User: What is the target, and where does the binder sit on it?

Model: The target is a NUDIX hydrolase, and the binder is a nanobody of 112 residues. The site combines several strands with neighbouring loops. Structures and outcomes alike are computed rather than measured, with each verdict on binding drawn from how a predicted interface is rated.

User: These are the sequences, numbered sequentially along each chain rather than by an antibody scheme.

Target: MARYPQILSVHLFLLRDDEILLQLRKNTGYRDGCWSVIAGHVEAKESATNAMMREAKEESGILLDSKDLVLVHVMHRFENQERVDFFFKANKWKGEPVIMEPNKAGALEWVRLSELPYNVVPYVKQAIELGLKKGQIYSEYGWT

Starting nanobody: EVQLVESGGGLVQAGGSLRLSCVASGITVRGASLAWYRQPPGNERDWVATILPRQIVYADSVKGRFTVSRDNAKNTLYLQMNSLEPEDTATYYCWDPNRGIWGQGTLVTVSS

Predicted structure:
């Protein structure tokens, strides 16, 4: 009996005052020209917390401490594949975020949570609105 | 009220050049974040470039051939298109992602 795999991903809501750090996608083949957040897949034998710290360092050079990560939302998403997305927030870190993967990300911008652009990746926008702003623990995306 | 109006489209032979304009009203182009998109016939809109306050980001398909610039005195965003190819045929749109406002578009046809 085969089990259906789920892709585990971690997403970082890096917060400063009333702003969130957004990352412009390019050369990914998925929603290029749209804003997302620092994010990546959980690797083999890696916890979600460790994946989040690793992805933050790899993509932006910042150092997160596990004690400063707060899980704010979990999403069960169907978008070509079945996925479980973890969304963490952090408002403390070491270093200044810069693009470390310039072939995949075109820009980093601090954006007010009240003034999100219309081209935030839709499932990310849902997690910001429902999870970060409204405090909902769980949502689903793409299962209709 | 924000409006974006594109112009400068037309028919051009492959290898040629064309400059599109996007005249803005209701917002100031200086320091604004704006984008160019294009819609090939029968296809979805594709991202072309985004201009931010301090940098410009291009899709790989146009990098090196297309240049975005601002004319703050005319409150206008430009798209300079060089080395045009038939695959560049599309309706080109100026977009303000912060307000969700699209221009009406201007058609570019590149003949071989």
């Amino acid at each position: 009996m085969a089990r259906y795999p789920q892709i585990l991903s971690v997403h970082l809501f890096l917060l400063r005052d009333d702003e969130i750090l957004l990352q412009l996608r390019k050369n990914t083949g998925y929603r290029d020209g749209c804003w997302s957040v620092i994010a990546g897949h959980v690797e083999a034998k890696e916890s979600a917390t460790n994946a989040m710290m690793r992805e933050a360092k790899e993509e932006s050079g910042i150092l997160l401490d596990s004690k400063d990560l707060v899980l704010v939302h979990v999403m069960h998403r169907f978008e070509n594949q079945e996925r479980v997305d973890f969304f963490f927030k952090a408002n403390k870190w070491k270093g200044e975020p810069v693009i470390m993967e310039p072939n995949k990300a075109g820009a980093l911008e601090w954006v007010r949570l009240s003034e999100l652009p219309y081209n935030v990746v839709p499932y990310v926008k849902q997690a910001i609105e429902l999870g970060l702003k409204k405090g909902q623990i769980y949502s689903e995306y793409g299962w209709t | 009220e924000v409006q974006l109006v594109e112009s400068g489209g037309g028919l051009v032979q492959a290898g040629g050049s064309l400059r599109l304009s996007c005249v803005a009203s209701g917002i100031t182009v200086r320091g604004a974040s704006l984008a160019w998109y294009r819609q090939p016939p029968g296809n979805e809109r594709d991202w072309v470039a985004t201009i931010l306050p301090r940098q410009i980001v291009y899709a790989d398909s146009v990098k090196g051939r297309f240049t975005v610039s601002r004319d703050n005195a005319k409150n206008t965003l430009y798209l300079q298109m060089n080395s045009l190819e038939p695959e560049d045929t599309a309706t080109y749109y100026c977009w303000d992602p912060n307000r969700g406002i699209w221009g009406q578009g201007t058609l570019v046809t590149v003949s071989s």

Which residues meet at the outset?

Model: In the binder's framework, Trp47 rests against target Lys26, Asp32 and Gly33, Asp60 hydrogen-bonds to target Asn27, and Lys63 lies near the like-charged Lys26. In CDR2, Leu52 contacts target Trp35, while Val57 meets target Leu24 and Gly106. In CDR3, Trp95 lies against target Asn119, and Pro97 forms a backbone-to-backbone hydrogen bond with target Tyr118. This design is the baseline until a candidate beats it, and all changes are in the binder.

User: What happens with Leu52Ile, Trp95Phe and Gly100Ser together?

Model: The combination is predicted to be neutral, so the baseline stays. Position 52 trades target Trp35 for Glu109, and the smaller Phe95 only grazes target Asn119. Ser100 settles against target Tyr118, which glycine hardly reaches. Elsewhere, binder Gln55 gains a hydrogen bond to the backbone of target Gly106, and binder Asp60 a salt bridge with target Lys26. Gains and losses may cancel.

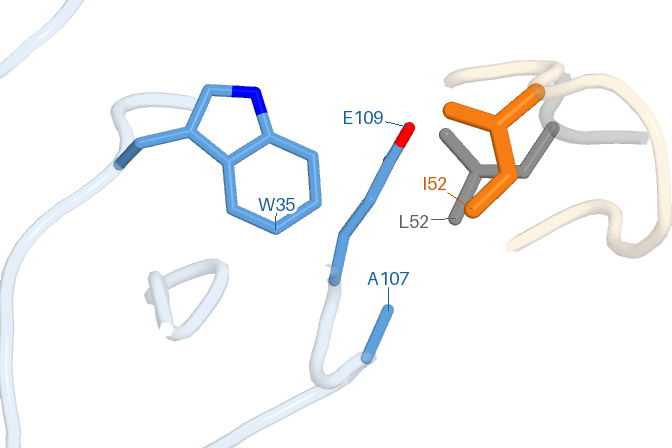
Leu52Ile is shown near target Trp35, Ala107 and Glu109, with the old side chain gray, the new one orange and the target's residues blue. Dashes in these pictures mark polar contacts in a single prediction; only those that persist from model to model count as bonds in the text.

User: How does Gly100Ile fare?

Model: It is less likely to bind, by the model. Gly100 in CDR3 only brushes target Tyr118, and with isoleucine the complex has no reliable predicted arrangement. A branched side chain may restrict the loop, but there are no contacts to confirm that.

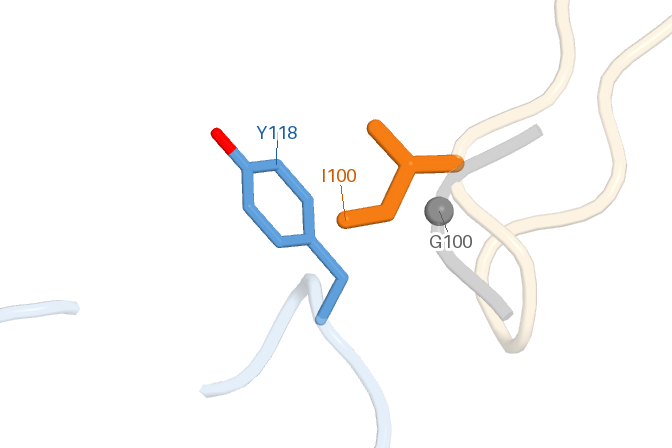
Gly100Ile is shown beside target Tyr118.

User: And Gly100Phe?

Model: This change is predicted to be deleterious too. A phenyl ring could in principle stack on target Tyr118, yet the model cannot place this candidate with confidence. Adding hydrophobic bulk here does not appear sufficient in the starting loop.

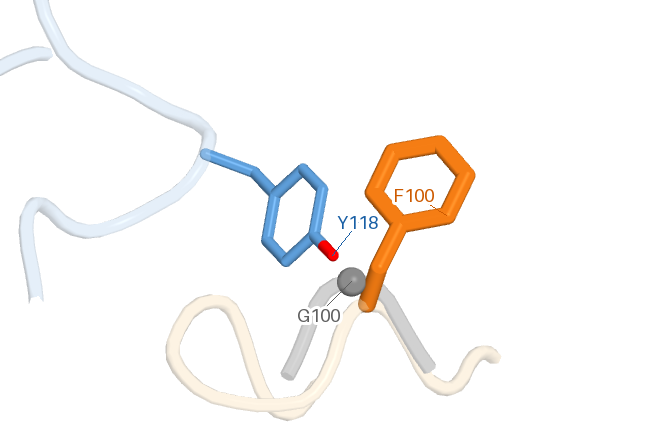
Gly100Phe is shown with target Tyr118.

User: What about Thr50Val, Leu52Lys and Pro97Ile?

Model: The model rates this candidate less likely to bind, and the baseline holds. Its placement is uncertain, so only the old contacts are known: Thr50 skims target Leu24, Leu52 lies on target Trp35, and Pro97 bonds to the Tyr118 backbone. Putting a charge beside Trp35 or loosening the proline's hold on CDR3 could be costly, but no single change can be blamed.

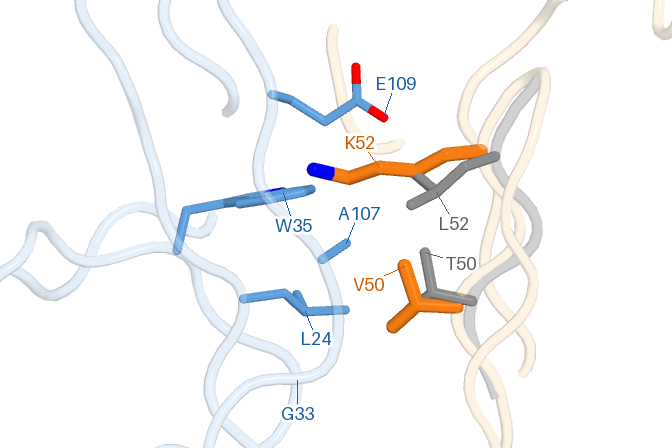
Leu52Lys and Thr50Val are laid onto the earlier design's pose, near target Leu24, Trp35 and Glu109.

User: What do Asn98Tyr, Arg99Lys and Gly100Ser do?

Model: Together they are predicted to be strongly beneficial, and all three enter the new baseline. Asn98 hardly reaches target Pro117 and Tyr118, whereas Tyr98 lies against Leu116 and Pro117, nonpolar surfaces that suit an aromatic ring. Ser100 makes fuller contact with target Tyr118, while Lys99, like the arginine, only grazes it. The salt bridge from binder Asp60 to target Lys26 also appears. This candidate alone cannot apportion the credit.

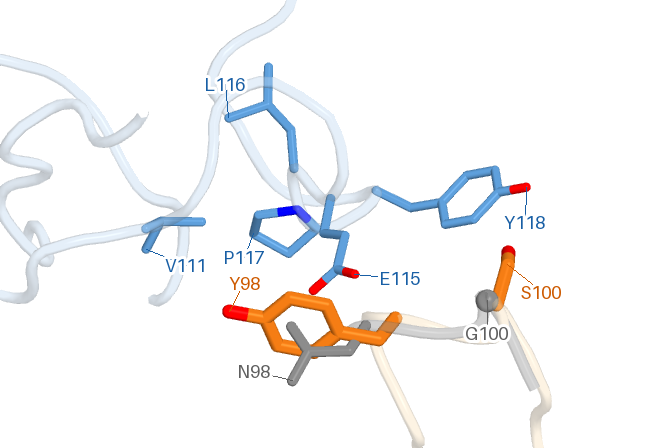
Asn98Tyr and Gly100Ser are shown with target Leu116, Pro117 and Tyr118.

User: What if Tyr98Asn restores the asparagine?

Model: That candidate is far less likely to bind, by the model, so Tyr98 stays. The ring that covers target Leu116 and Pro117 is gone, and no dependable pose remains. This isolates position 98 as important to the preceding gain, probably because a short polar amide cannot cover that nonpolar patch.

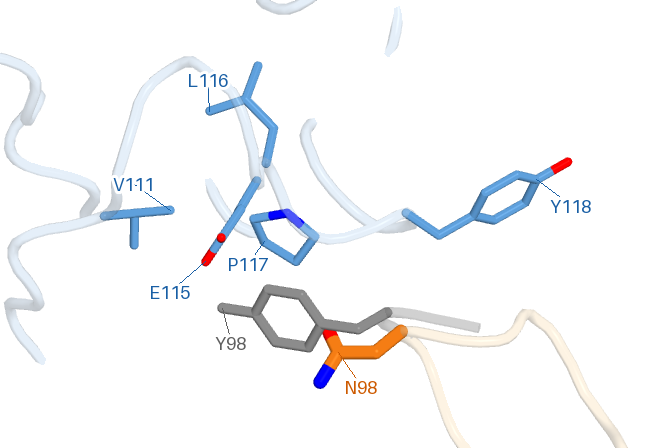
Tyr98Asn is shown near target Leu116, Pro117 and Tyr118.

User: And restoring glycine with Ser100Gly?

Model: The prediction is strongly deleterious, so Ser100 stays. Close contact with target Tyr118 dwindles to a graze. Serine may both supply surface and make the loop less flexible. Positions 98 and 100 therefore each matter in this baseline, while the contribution of Lys99 is unknown.

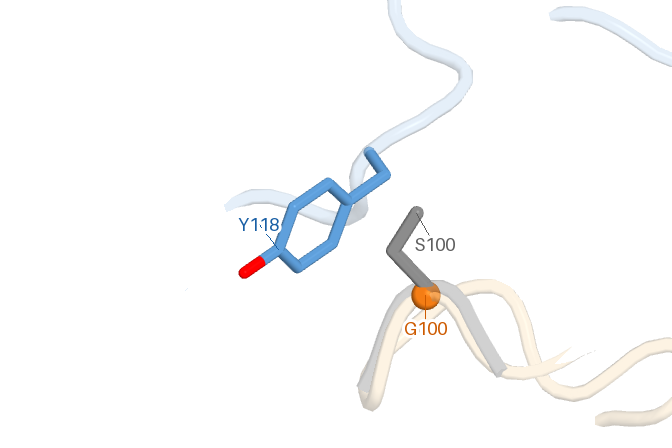
Ser100Gly is shown next to target Tyr118.

User: How does Val57Tyr in CDR2 turn out?

Model: By the model, it is much less likely to bind and is not kept. Val57 nestles against target Leu24 and Gly106, and the tyrosine version yields no trustworthy pose. A plausible reading is that this spot fits a compact hydrophobic side chain and lacks room for a ring.

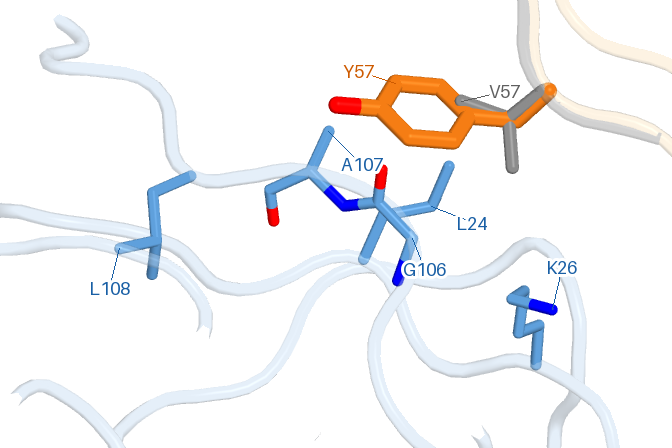
Val57Tyr is laid onto the earlier design's pose, near target Leu24, Lys26 and Gly106.

User: What does Ser100Tyr give?

Model: It is predicted to be beneficial and joins the baseline. Both residues lie against target Tyr118, and tyrosine presumably offers it a broader surface. Aromatic character may not be the whole story, since phenylalanine is predicted to be deleterious in the starting loop. The hydroxyl shared by serine and tyrosine could matter, or the presence of Tyr98 and Lys99 could. The contacts do not distinguish these explanations.

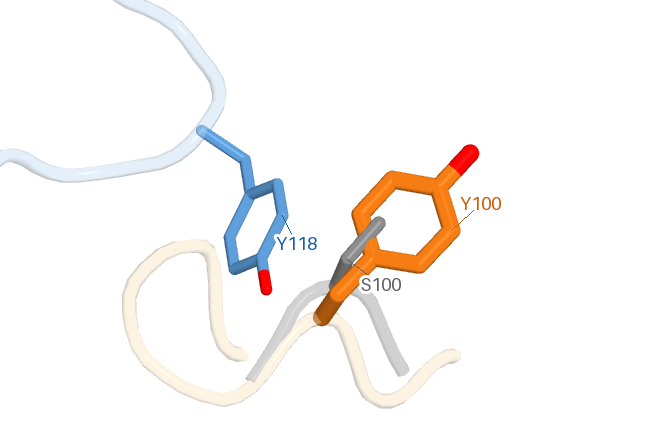
Ser100Tyr is shown alongside target Tyr118.

User: What about Pro97Met?

Model: The model finds this candidate more likely to bind, and it becomes the baseline. Met97 keeps the backbone hydrogen bond with target Tyr118 and adds side-chain contact with Trp35, Pro117 and Asn119. Binder Trp95 now also rests on target Tyr118. Methionine is long, flexible and largely nonpolar, so it probably fills space that proline cannot reach.

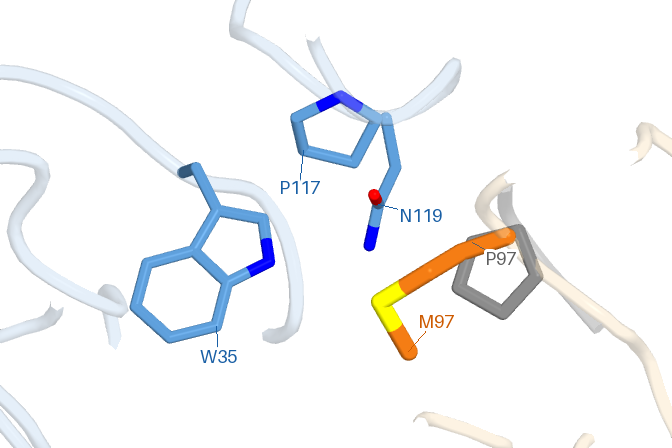
Pro97Met is shown among target Trp35, Pro117 and Asn119.

User: What is the outcome of Tyr98Arg?

Model: A strongly deleterious effect is predicted, and the baseline is unchanged. Arg98 gives up target Leu116 and Pro117 and only brushes Tyr118. Although arginine is large and has a flat end, its charge probably makes it a poor partner for this patch.

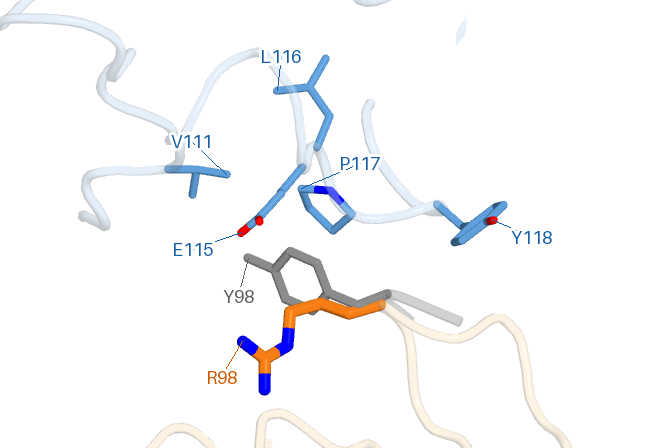
Tyr98Arg is shown near target Leu116, Pro117 and Tyr118.

User: And Met97Tyr?

Model: The candidate is far less likely to bind, by the model, so Met97 stays. Methionine fits among target Trp35, Pro117 and Asn119, whereas tyrosine leaves the binder's placement unresolved. The space may accept proline or a pliable chain but not a large, rigid ring.

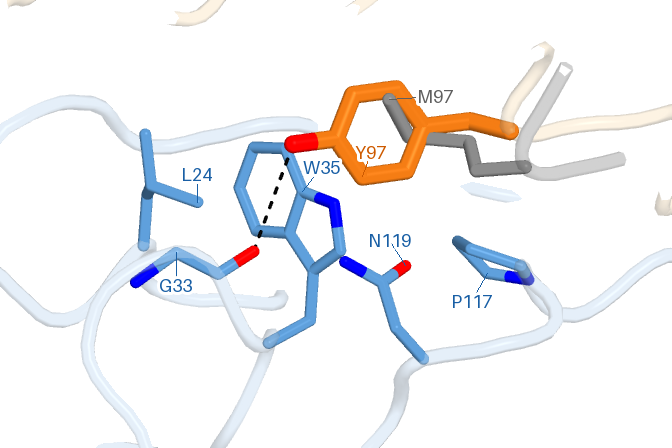
Met97Tyr is shown with target Trp35, Pro117 and Asn119.

User: How do Thr50Ser, Leu52Ile and Tyr58Ala do as a set?

Model: These CDR2 changes are predicted to be strongly deleterious and are not carried forward. In this baseline Thr50 lies against target Leu24, which serine, lacking the methyl group, scarcely reaches. Ile52 retains leucine's contacts with target Trp35 and Glu109, and position 58 only skims target Lys26 either way. Binder Gln55 gains contact with target Ala107, but the salt bridge between binder Asp60 and target Lys26 disappears. The lost contacts may explain the decline, though no change is isolated.

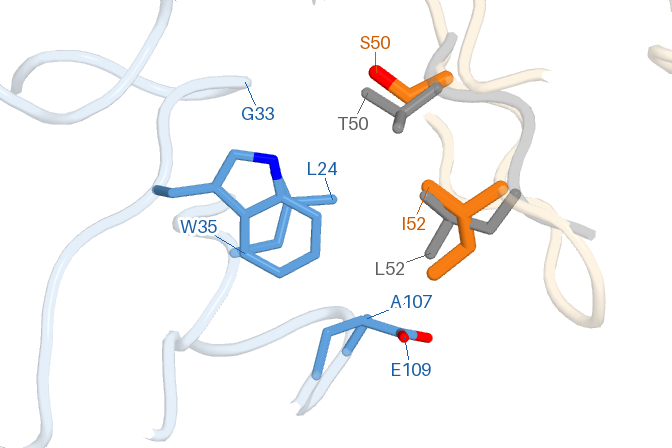
Leu52Ile and Thr50Ser are shown near target Leu24, Trp35 and Glu109.

User: What does Trp95Phe do by itself?

Model: It is about as likely to bind as the baseline, by the model, so Trp95 remains. Phe95 keeps the contact with target Asn119 and loses the one with Tyr118. The smaller ring seems to suffice, perhaps because binder Met97 and Tyr100 already engage Tyr118.

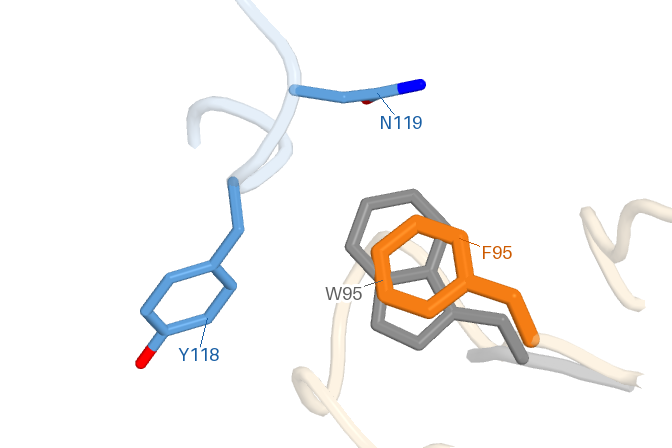
Trp95Phe is shown beside target Tyr118 and Asn119.

User: And Tyr98Lys?

Model: The change is predicted to be deleterious, and Tyr98 is retained. Like arginine, lysine leaves target Leu116 and Pro117 and makes only a glancing contact with Tyr118. This again suggests that the patch prefers a ring to a charged chain. The contacts do not explain why the predicted penalty is smaller than for arginine.

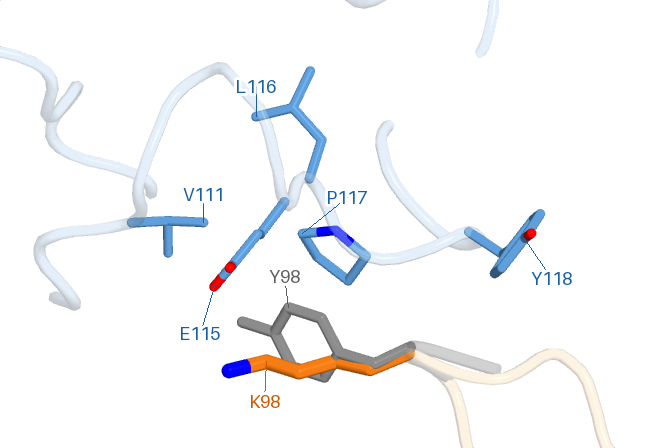
Tyr98Lys is shown near target Leu116, Pro117 and Tyr118.

User: Which design comes out best overall?

Model: It is the one carrying Pro97Met, Asn98Tyr, Arg99Lys and Gly100Tyr, all in CDR3. By the model, it is far more likely to bind than the starting nanobody, and its interface is predicted with confidence.

Final nanobody: EVQLVESGGGLVQAGGSLRLSCVASGITVRGASLAWYRQPPGNERDWVATILPRQIVYADSVKGRFTVSRDNAKNTLYLQMNSLEPEDTATYYCWDMYKYIWGQGTLVTVSS

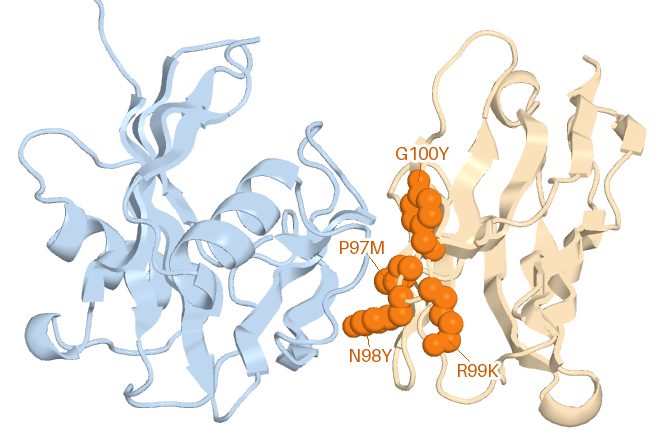
The whole final complex is shown with the target pale blue, the binder pale orange and the side chains that differ from the start as orange spheres.

User: So what does this target want from a binder?

Model: The predictions favor a CDR3 that covers the target loop from Leu116 to Asn119. That means tyrosine at binder position 98 against Leu116 and Pro117, and flexible methionine at 97 reaching Trp35 while keeping the backbone bond to Tyr118. Position 100 does best with tyrosine against Tyr118, followed by serine, and position 95 accepts tryptophan or phenylalanine.

Outside CDR3, the favored design keeps compact Val57 and Thr50 against target Leu24, and Leu52 against Trp35 and Glu109. Binder Trp47 covers target Lys26, Asp32 and Gly33, and binder Asp60 pairs with Lys26 and Asn27, though neither framework position is varied.

The predictions disfavor asparagine or a positive charge at 98, tyrosine at 57 or 97, and glycine at 100, as well as isoleucine or phenylalanine at 100 in the starting loop. Trimming positions 50 and 58 alongside Leu52Ile is also disfavored as a set, as is combining Thr50Val, Leu52Lys and Pro97Ile.